Nanobody mutations against a DUF551 protein

A loop asparagine, hydrogen-bonded by three residues of the starting nanobody, marks this site on a DUF551 domain-containing protein from Erwiniaceae. Every structure and binding outcome here is computed rather than measured.

The target, possibly one domain of the protein: MLKSFKWVEVGGDIPSDVLSTAYETGAGRVICAVCEVDEALQGVGFPRLVWAYLDMDYNGMICRNTGQDISQYVVRWLPVDGAA

The starting nanobody: QVQLVESGGGLVQPGGSLRLSCAASGITLRILNSGWYRQAPGKQRELVARSTSGGSTTYADSVKGRFTISRDNDKSTVYLQMNSLKPEDTAVYYCNILGEDTSTGRHYWSWGQGTQVTVSS

Here is the predicted structure of the unmutated complex.
């Protein structure tokens, strides 16, 4: 069962329970998320909502499907529990 | 929401130097991770420099030895020192911070709005 959090605006507060999920993933310091992306990224074929993770060591939002750093296109992001 | 503000951009001749600054507006952030990105006209935004709280830094190959990322936690500010500037460094420079508001303990991941750097004779 996936645990859903609230949407986080870029520059918005990251709840502490989201941060503790990052420490528990085993993949390092990542927060799994669904990102709403802007029209520039959508214009090159991405959907409005993209599976991603915030790589806290890299300091970037990374598209899970392509490996692309999409940080500059993120409008808001929805943290999710990373359990598969 | 936390808004980051870049400053220090401008017009400079090749071989010149600039120091960019980036800080949160209206709050004091403890800087955990930070980065500088740039976007030249018609190009994708690219990583320039990145720094972590553990002190690890990463630079794009094109700027190694010329640019230095740093921070001053007392001023809650991230810097990019740019030396030996070249016309190809012309771009809008953006900062990105993962930080903690020291008064509330809340965490933020945010971007600045950009500052223009133009290197031209």
């Amino acid at each position: 069962m996936l645990k859903s959090f609230k949407w986080v605006e870029v520059g918005g507060d990251i709840p502490s329970d989201v941060l503790s999920t990052a420490y528990e993933t085993g993949a390092g310091r990542v927060i799994c998320a669904v990102c709403e992306v802007d029209e520039a990224l959508q214009g090159v074929g991405f959907p409005r909502l993209v599976w991603a993770y915030l790589d806290m060591d890299y300091n970037g939002m990374i598209c899970r499907n392509t490996g692309q750093d999409i940080s500059q296109y993120v409008v808001r992001w929805l943290p999710v529990d990373g359990a598969a | 929401q936390v808004q980051l503000v870049e400053s220090g951009g401008g017009l400079v001749q090749p071989g010149g130097s600039l120091r960019l600054s980036c800080a949160a507006s209206g709050i004091t952030l403890r800087i955990l991770n930070s980065g500088w990105y740039r976007q030249a006209p018609g190009k994708q935004r690219e990583l320039v420099a990145r720094s972590t709280s553990g002190g690890s830094t990463t630079y794009a190959d094109s700027v190694k030895g010329r640019f230095t990322i740093s921070r001053d936690n007392d001023k809650s500010t991230v810097y990019l020192q740019m030396n030996s500037l070249k016309p190809e460094d012309t771009a809008v420079y953006y900062c990105n911070i993962l930080g903690e508001d020291t008064s509330t303990g809340r965490h933020y991941w945010s971007w600045g709005q950009g500052t223009q750097v133009t290197v031209s004779s």

Numbering is sequential along each chain, without an antibody scheme, making that asparagine target N59. All mutations are in the binder, and each variant is made from and compared with the parent, the best design so far.

Is S34→I + L98→P worth making? Probably not; binding is predicted to fall. In the parent, S34 in CDR1 grazes target N59 and L98 in CDR3 rests on target M56. The variant cannot be placed reliably. Proline may distort CDR3, but the two effects cannot be separated.

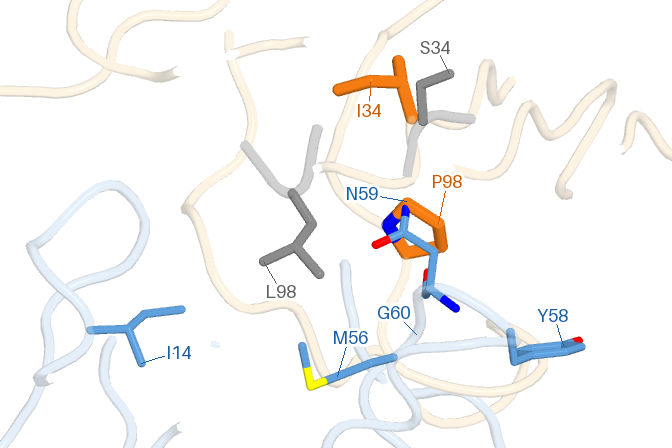
S34→I + L98→P overlaid on the parent's pose near target M56 and N59, with old side chains gray, new ones orange and target residues blue. Each close-up shows one of several predicted models, with close polar atoms joined by dashes; a bond that most other predictions lack is treated as absent in the text.

Is binding stronger or weaker with T52→G + S110→G? Stronger, by prediction, and this becomes the parent. Position 52 in CDR2 still only brushes target D57, as does 110 in CDR3 with target V10 and G11. However, binder S53 and N33 gain hydrogen bonds to target D57, while framework Y37 and R45 lose theirs to target N59 and Q72. Glycine's flexibility may let the loops settle, though neither mutation can claim the credit alone.

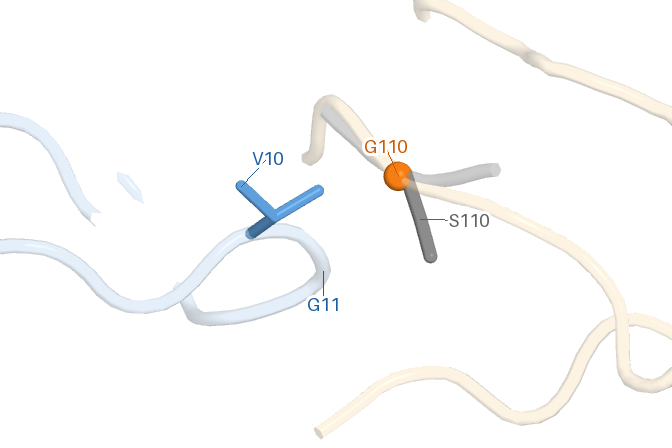
S110→G beside target V10 and G11.

Does N33→S weaken the interaction? No, the modelled interaction tightens greatly, and the mutation is kept. In CDR1, N33 hydrogen-bonds to the backbone of target M56 and D57 and lies against target N59. Serine gives up the D57 bond but adds one to N59. Its short hydroxyl side chain seems to fit this polar loop better.

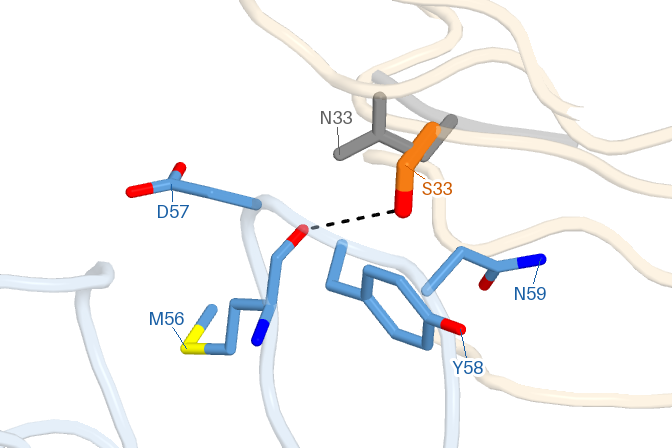
N33→S against target M56 through N59.

Would S34→Y push affinity up or down? Neither, it seems, in the prediction, so the parent stays. Both residues make only glancing contact with target N59, suggesting that this side chain contributes little to the interface.

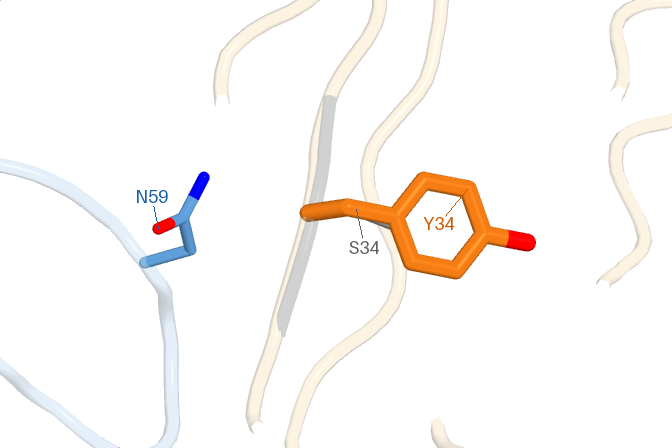
S34→Y near target N59.

Is L98→F bad news for binding? No, good news: predicted binding rises, and F98 is carried forward. Leucine leans only on target M56, whereas phenylalanine also reaches I14 and L54. The larger, flat ring probably covers this hydrophobic patch more fully.

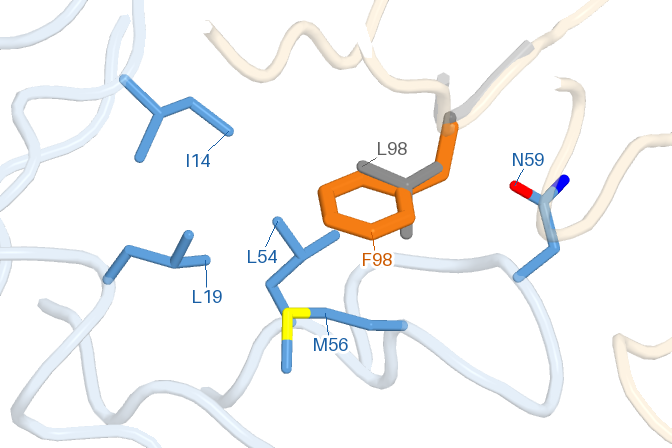
L98→F among target I14, L54 and M56.

Would W109→V be worthwhile? Probably not; a large loss of binding is predicted. W109 in CDR3 nestles among target V10, L54, M61, S71, V74 and W77, and its backbone bonds to that of target G11. The variant has no dependable pose, but valine is presumably too small to fill this mostly nonpolar pocket.

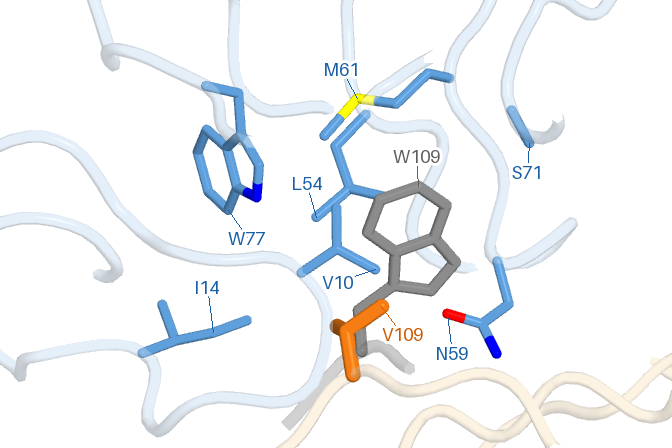
W109→V among target V10, L54, M61, S71 and W77.

Which word fits binding after H107→F + Y108→W, stronger or weaker? Weaker, by a wide computed margin. In CDR3, F107 keeps histidine's contacts with target I14 and L19. Y108 lies across target G12 and D13, while tryptophan shifts to G11 and hydrogen-bonds to its backbone. Binder V2 loses its own hold on that glycine, which may be costly, though either mutation could be responsible.

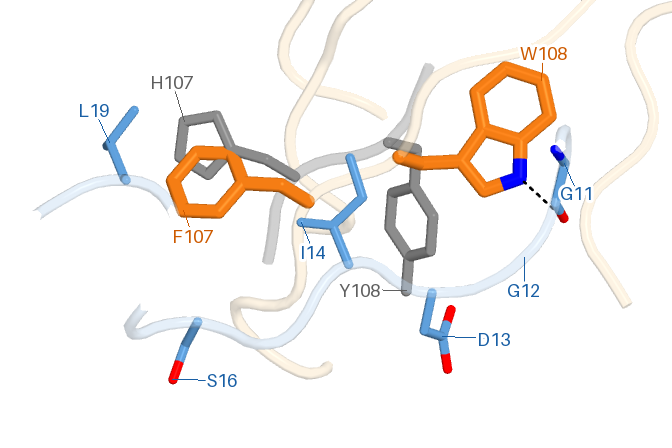
H107→F + Y108→W along target G11 through I14 and L19.

Does F98→R loosen the binder's hold? Yes, it weakens the predicted interaction. Arginine still lies against target M56 and bonds to its backbone, but the ring's contacts with target I14 and L54 disappear. A charged group is probably a poor exchange on a greasy patch.

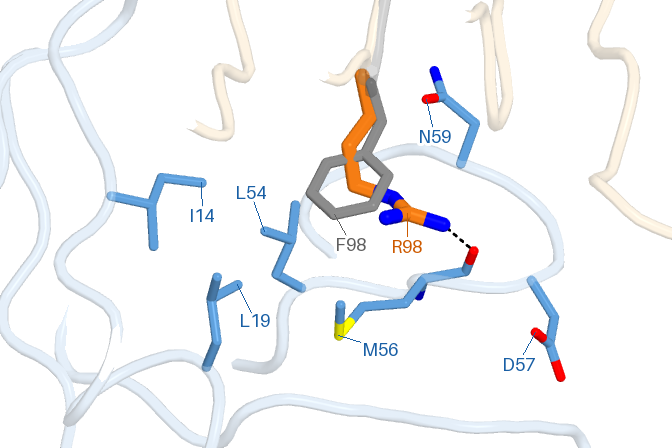
F98→R near target I14, L54 and M56.

Which way does S33→M + R106→L move affinity? Sharply down, as modelled. In the parent, S33 hydrogen-bonds to target M56 and N59, and R106 in CDR3 sits against target D13. No trustworthy pose emerges for the variant. Methionine lacks the hydroxyl and leucine removes a positive charge beside an acid, so both could hurt.

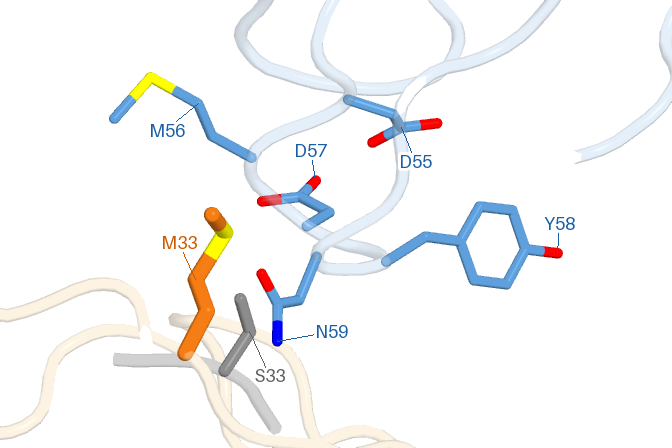
S33→M beside target D55 through N59.

Is F98→W bad news? Yes, predicted binding suffers badly. Tryptophan keeps target L54 and M56 and reaches I31 and D55, but leaves I14. Meanwhile binder W109 loses contact with target V74 and W77. The double ring may be bulky enough to unseat its neighbour.

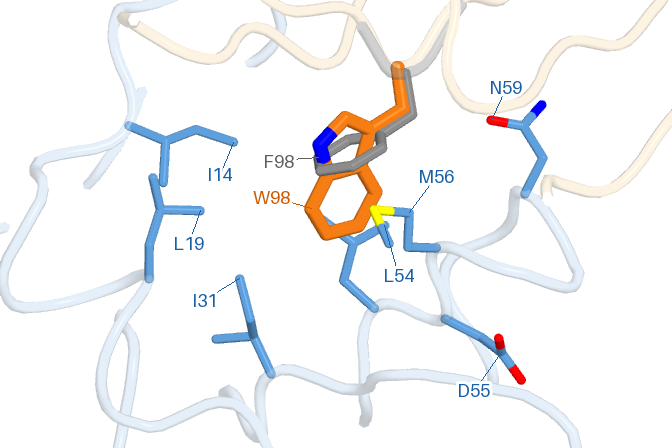
F98→W among target I14, I31, L54, D55 and M56.

Is S34→T + Y108→W worth adopting? Probably not; binding is expected to drop. Threonine, like serine, hardly meets target N59. Tryptophan again trades target D13 for G11, and binder V2 again loses its backbone bond there. The repetition suggests competition for that glycine, although Y108→W is never tested alone.

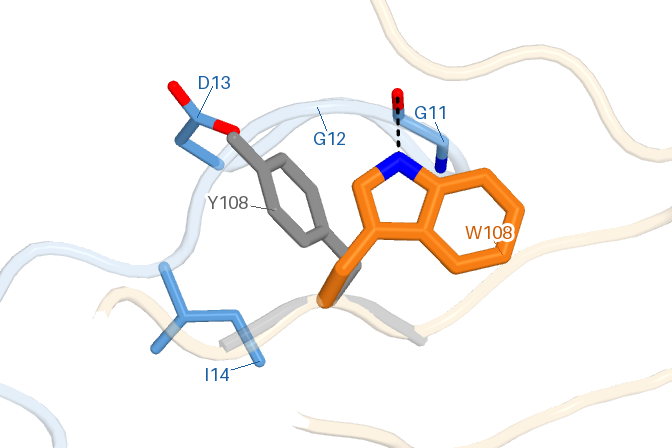
Y108→W along target G11 through I14.

Stronger or weaker with R50→F + H107→Y? Much weaker, the prediction says. R50 in CDR2 hydrogen-bonds to target Y58 and the N59 backbone and forms a salt bridge with target D69, while H107 rests on target I14 and L19. The variant's placement is uncertain. Phenylalanine cannot replace arginine's polar bonds, but the tyrosine may share the blame.

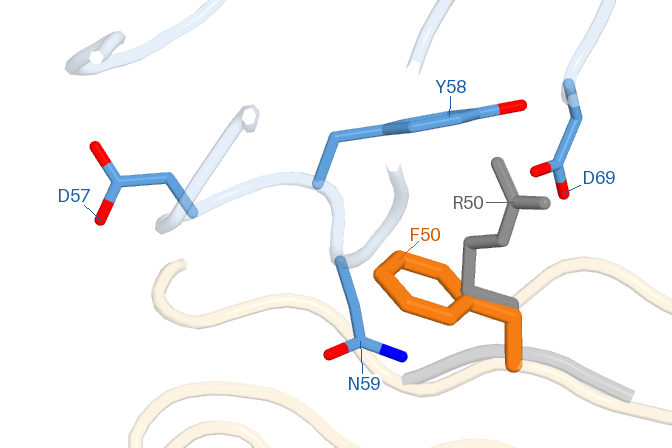
R50→F overlaid on the parent's pose near target Y58, N59 and D69.

Does G35→D weaken the interaction? Yes, severely in the model. G35 in CDR1 scarcely reaches target N59. Aspartate presses against it and forms a hydrogen bond, while binder S33 loses its bond to the same residue. Crowding and burying a charge probably cost more than the new bonding repays.

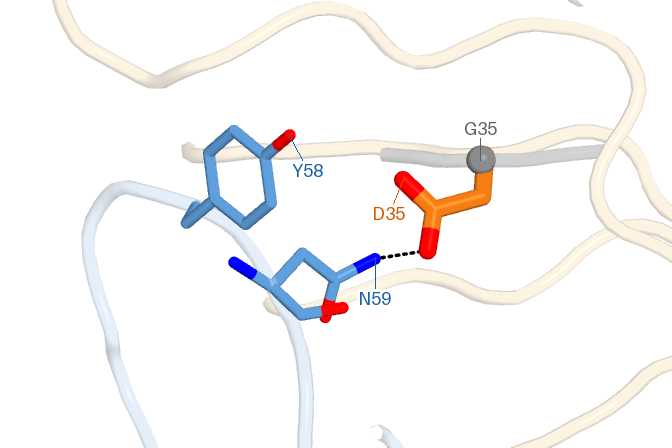
G35→D beside target Y58 and N59.

Does affinity go up or down with F98→L + G110→S? Down, by prediction. Both restore starting residues. Leucine retains target M56 but loses I14 and L54, and position 110 still only skims target V10 and G11. The earlier gain from L98→F alone points to the missing ring, leaving serine's share unknown.

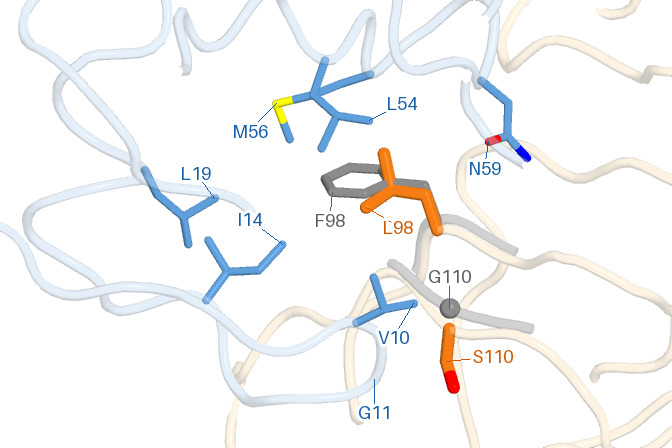
F98→L + G110→S near target V10, G11, I14, L54 and M56.

Does S33→L spell trouble? Yes, computed binding suffers greatly. Leucine touches target M56 and N59 but makes neither of serine's hydrogen bonds to them. Since polar asparagine also trails serine, both small size and hydrogen bonding appear to matter.

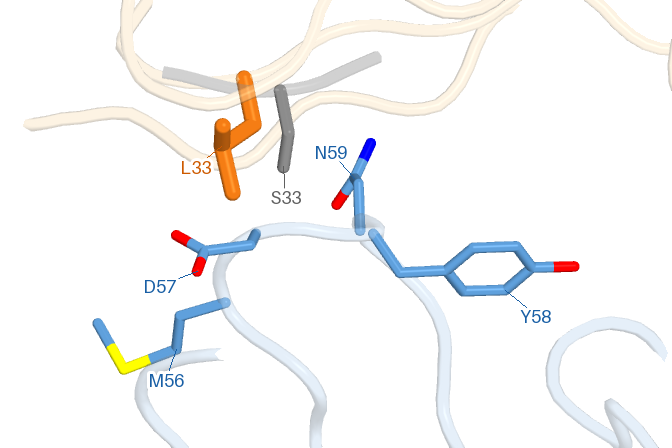
S33→L against target M56 through N59.

Is F98→Y worth it? Not for binding; no change is expected, and the parent keeps F98. Tyrosine covers the same target I14, L54 and M56, suggesting that the single ring does the work and the hydroxyl is merely tolerated.

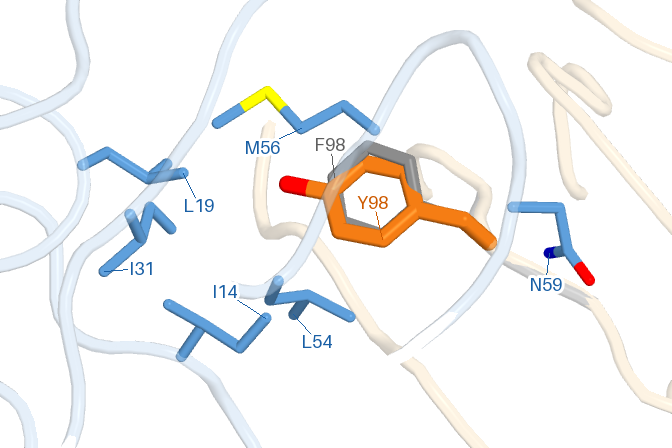
F98→Y among target I14, L54 and M56.

Does H107→M make binding stronger or weaker? Far weaker, as predicted. Methionine preserves both the backbone bond with target I14 and the packing against target I14 and L19, so the contacts do not explain the loss.

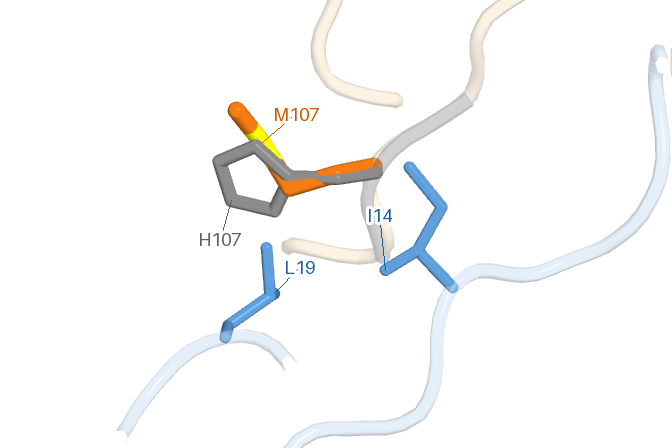
H107→M beside target I14 and L19.

The best design carries N33→S + T52→G + L98→F + S110→G. Its interface is modelled with confidence, and it is predicted to bind far better than the start.

Its sequence: QVQLVESGGGLVQPGGSLRLSCAASGITLRILSSGWYRQAPGKQRELVARSGSGGSTTYADSVKGRFTISRDNDKSTVYLQMNSLKPEDTAVYYCNIFGEDTSTGRHYWGWGQGTQVTVSS

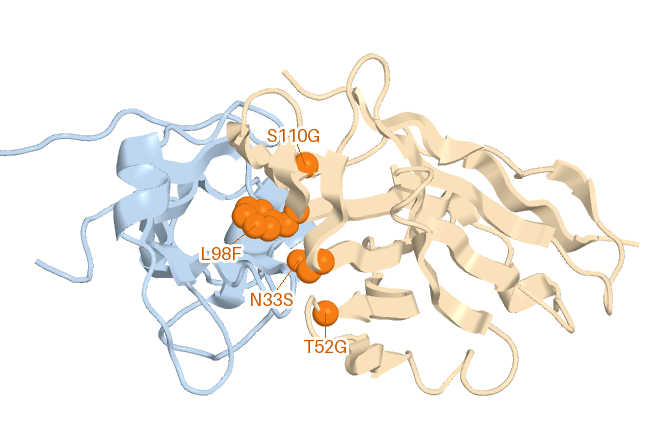
The final complex, with the target pale blue, the binder pale orange and side chains that differ from the start as orange spheres.

On the target's hydrophobic surface, the predictions favor binder W109 in the pocket lined by target V10, L54, M61, V74 and W77, and phenylalanine or tyrosine at 98 over target I14, L54 and M56. They also favor keeping binder H107 and Y108 along target G12 through I14, with binder V2 bonded to target G11.

Around target D57 through N59, they favor small or polar binder residues: serine at 33, glycine at 35, S53 bonded to target D57, and R50 reaching target D69. Glycines at 52 and 110 help when introduced together, and position 34 tolerates tyrosine. They argue against shrinking W109 to valine, placing leucine, arginine or tryptophan at 98, enlarging 33, putting aspartate at 35, or replacing H107, even when its contacts appear preserved.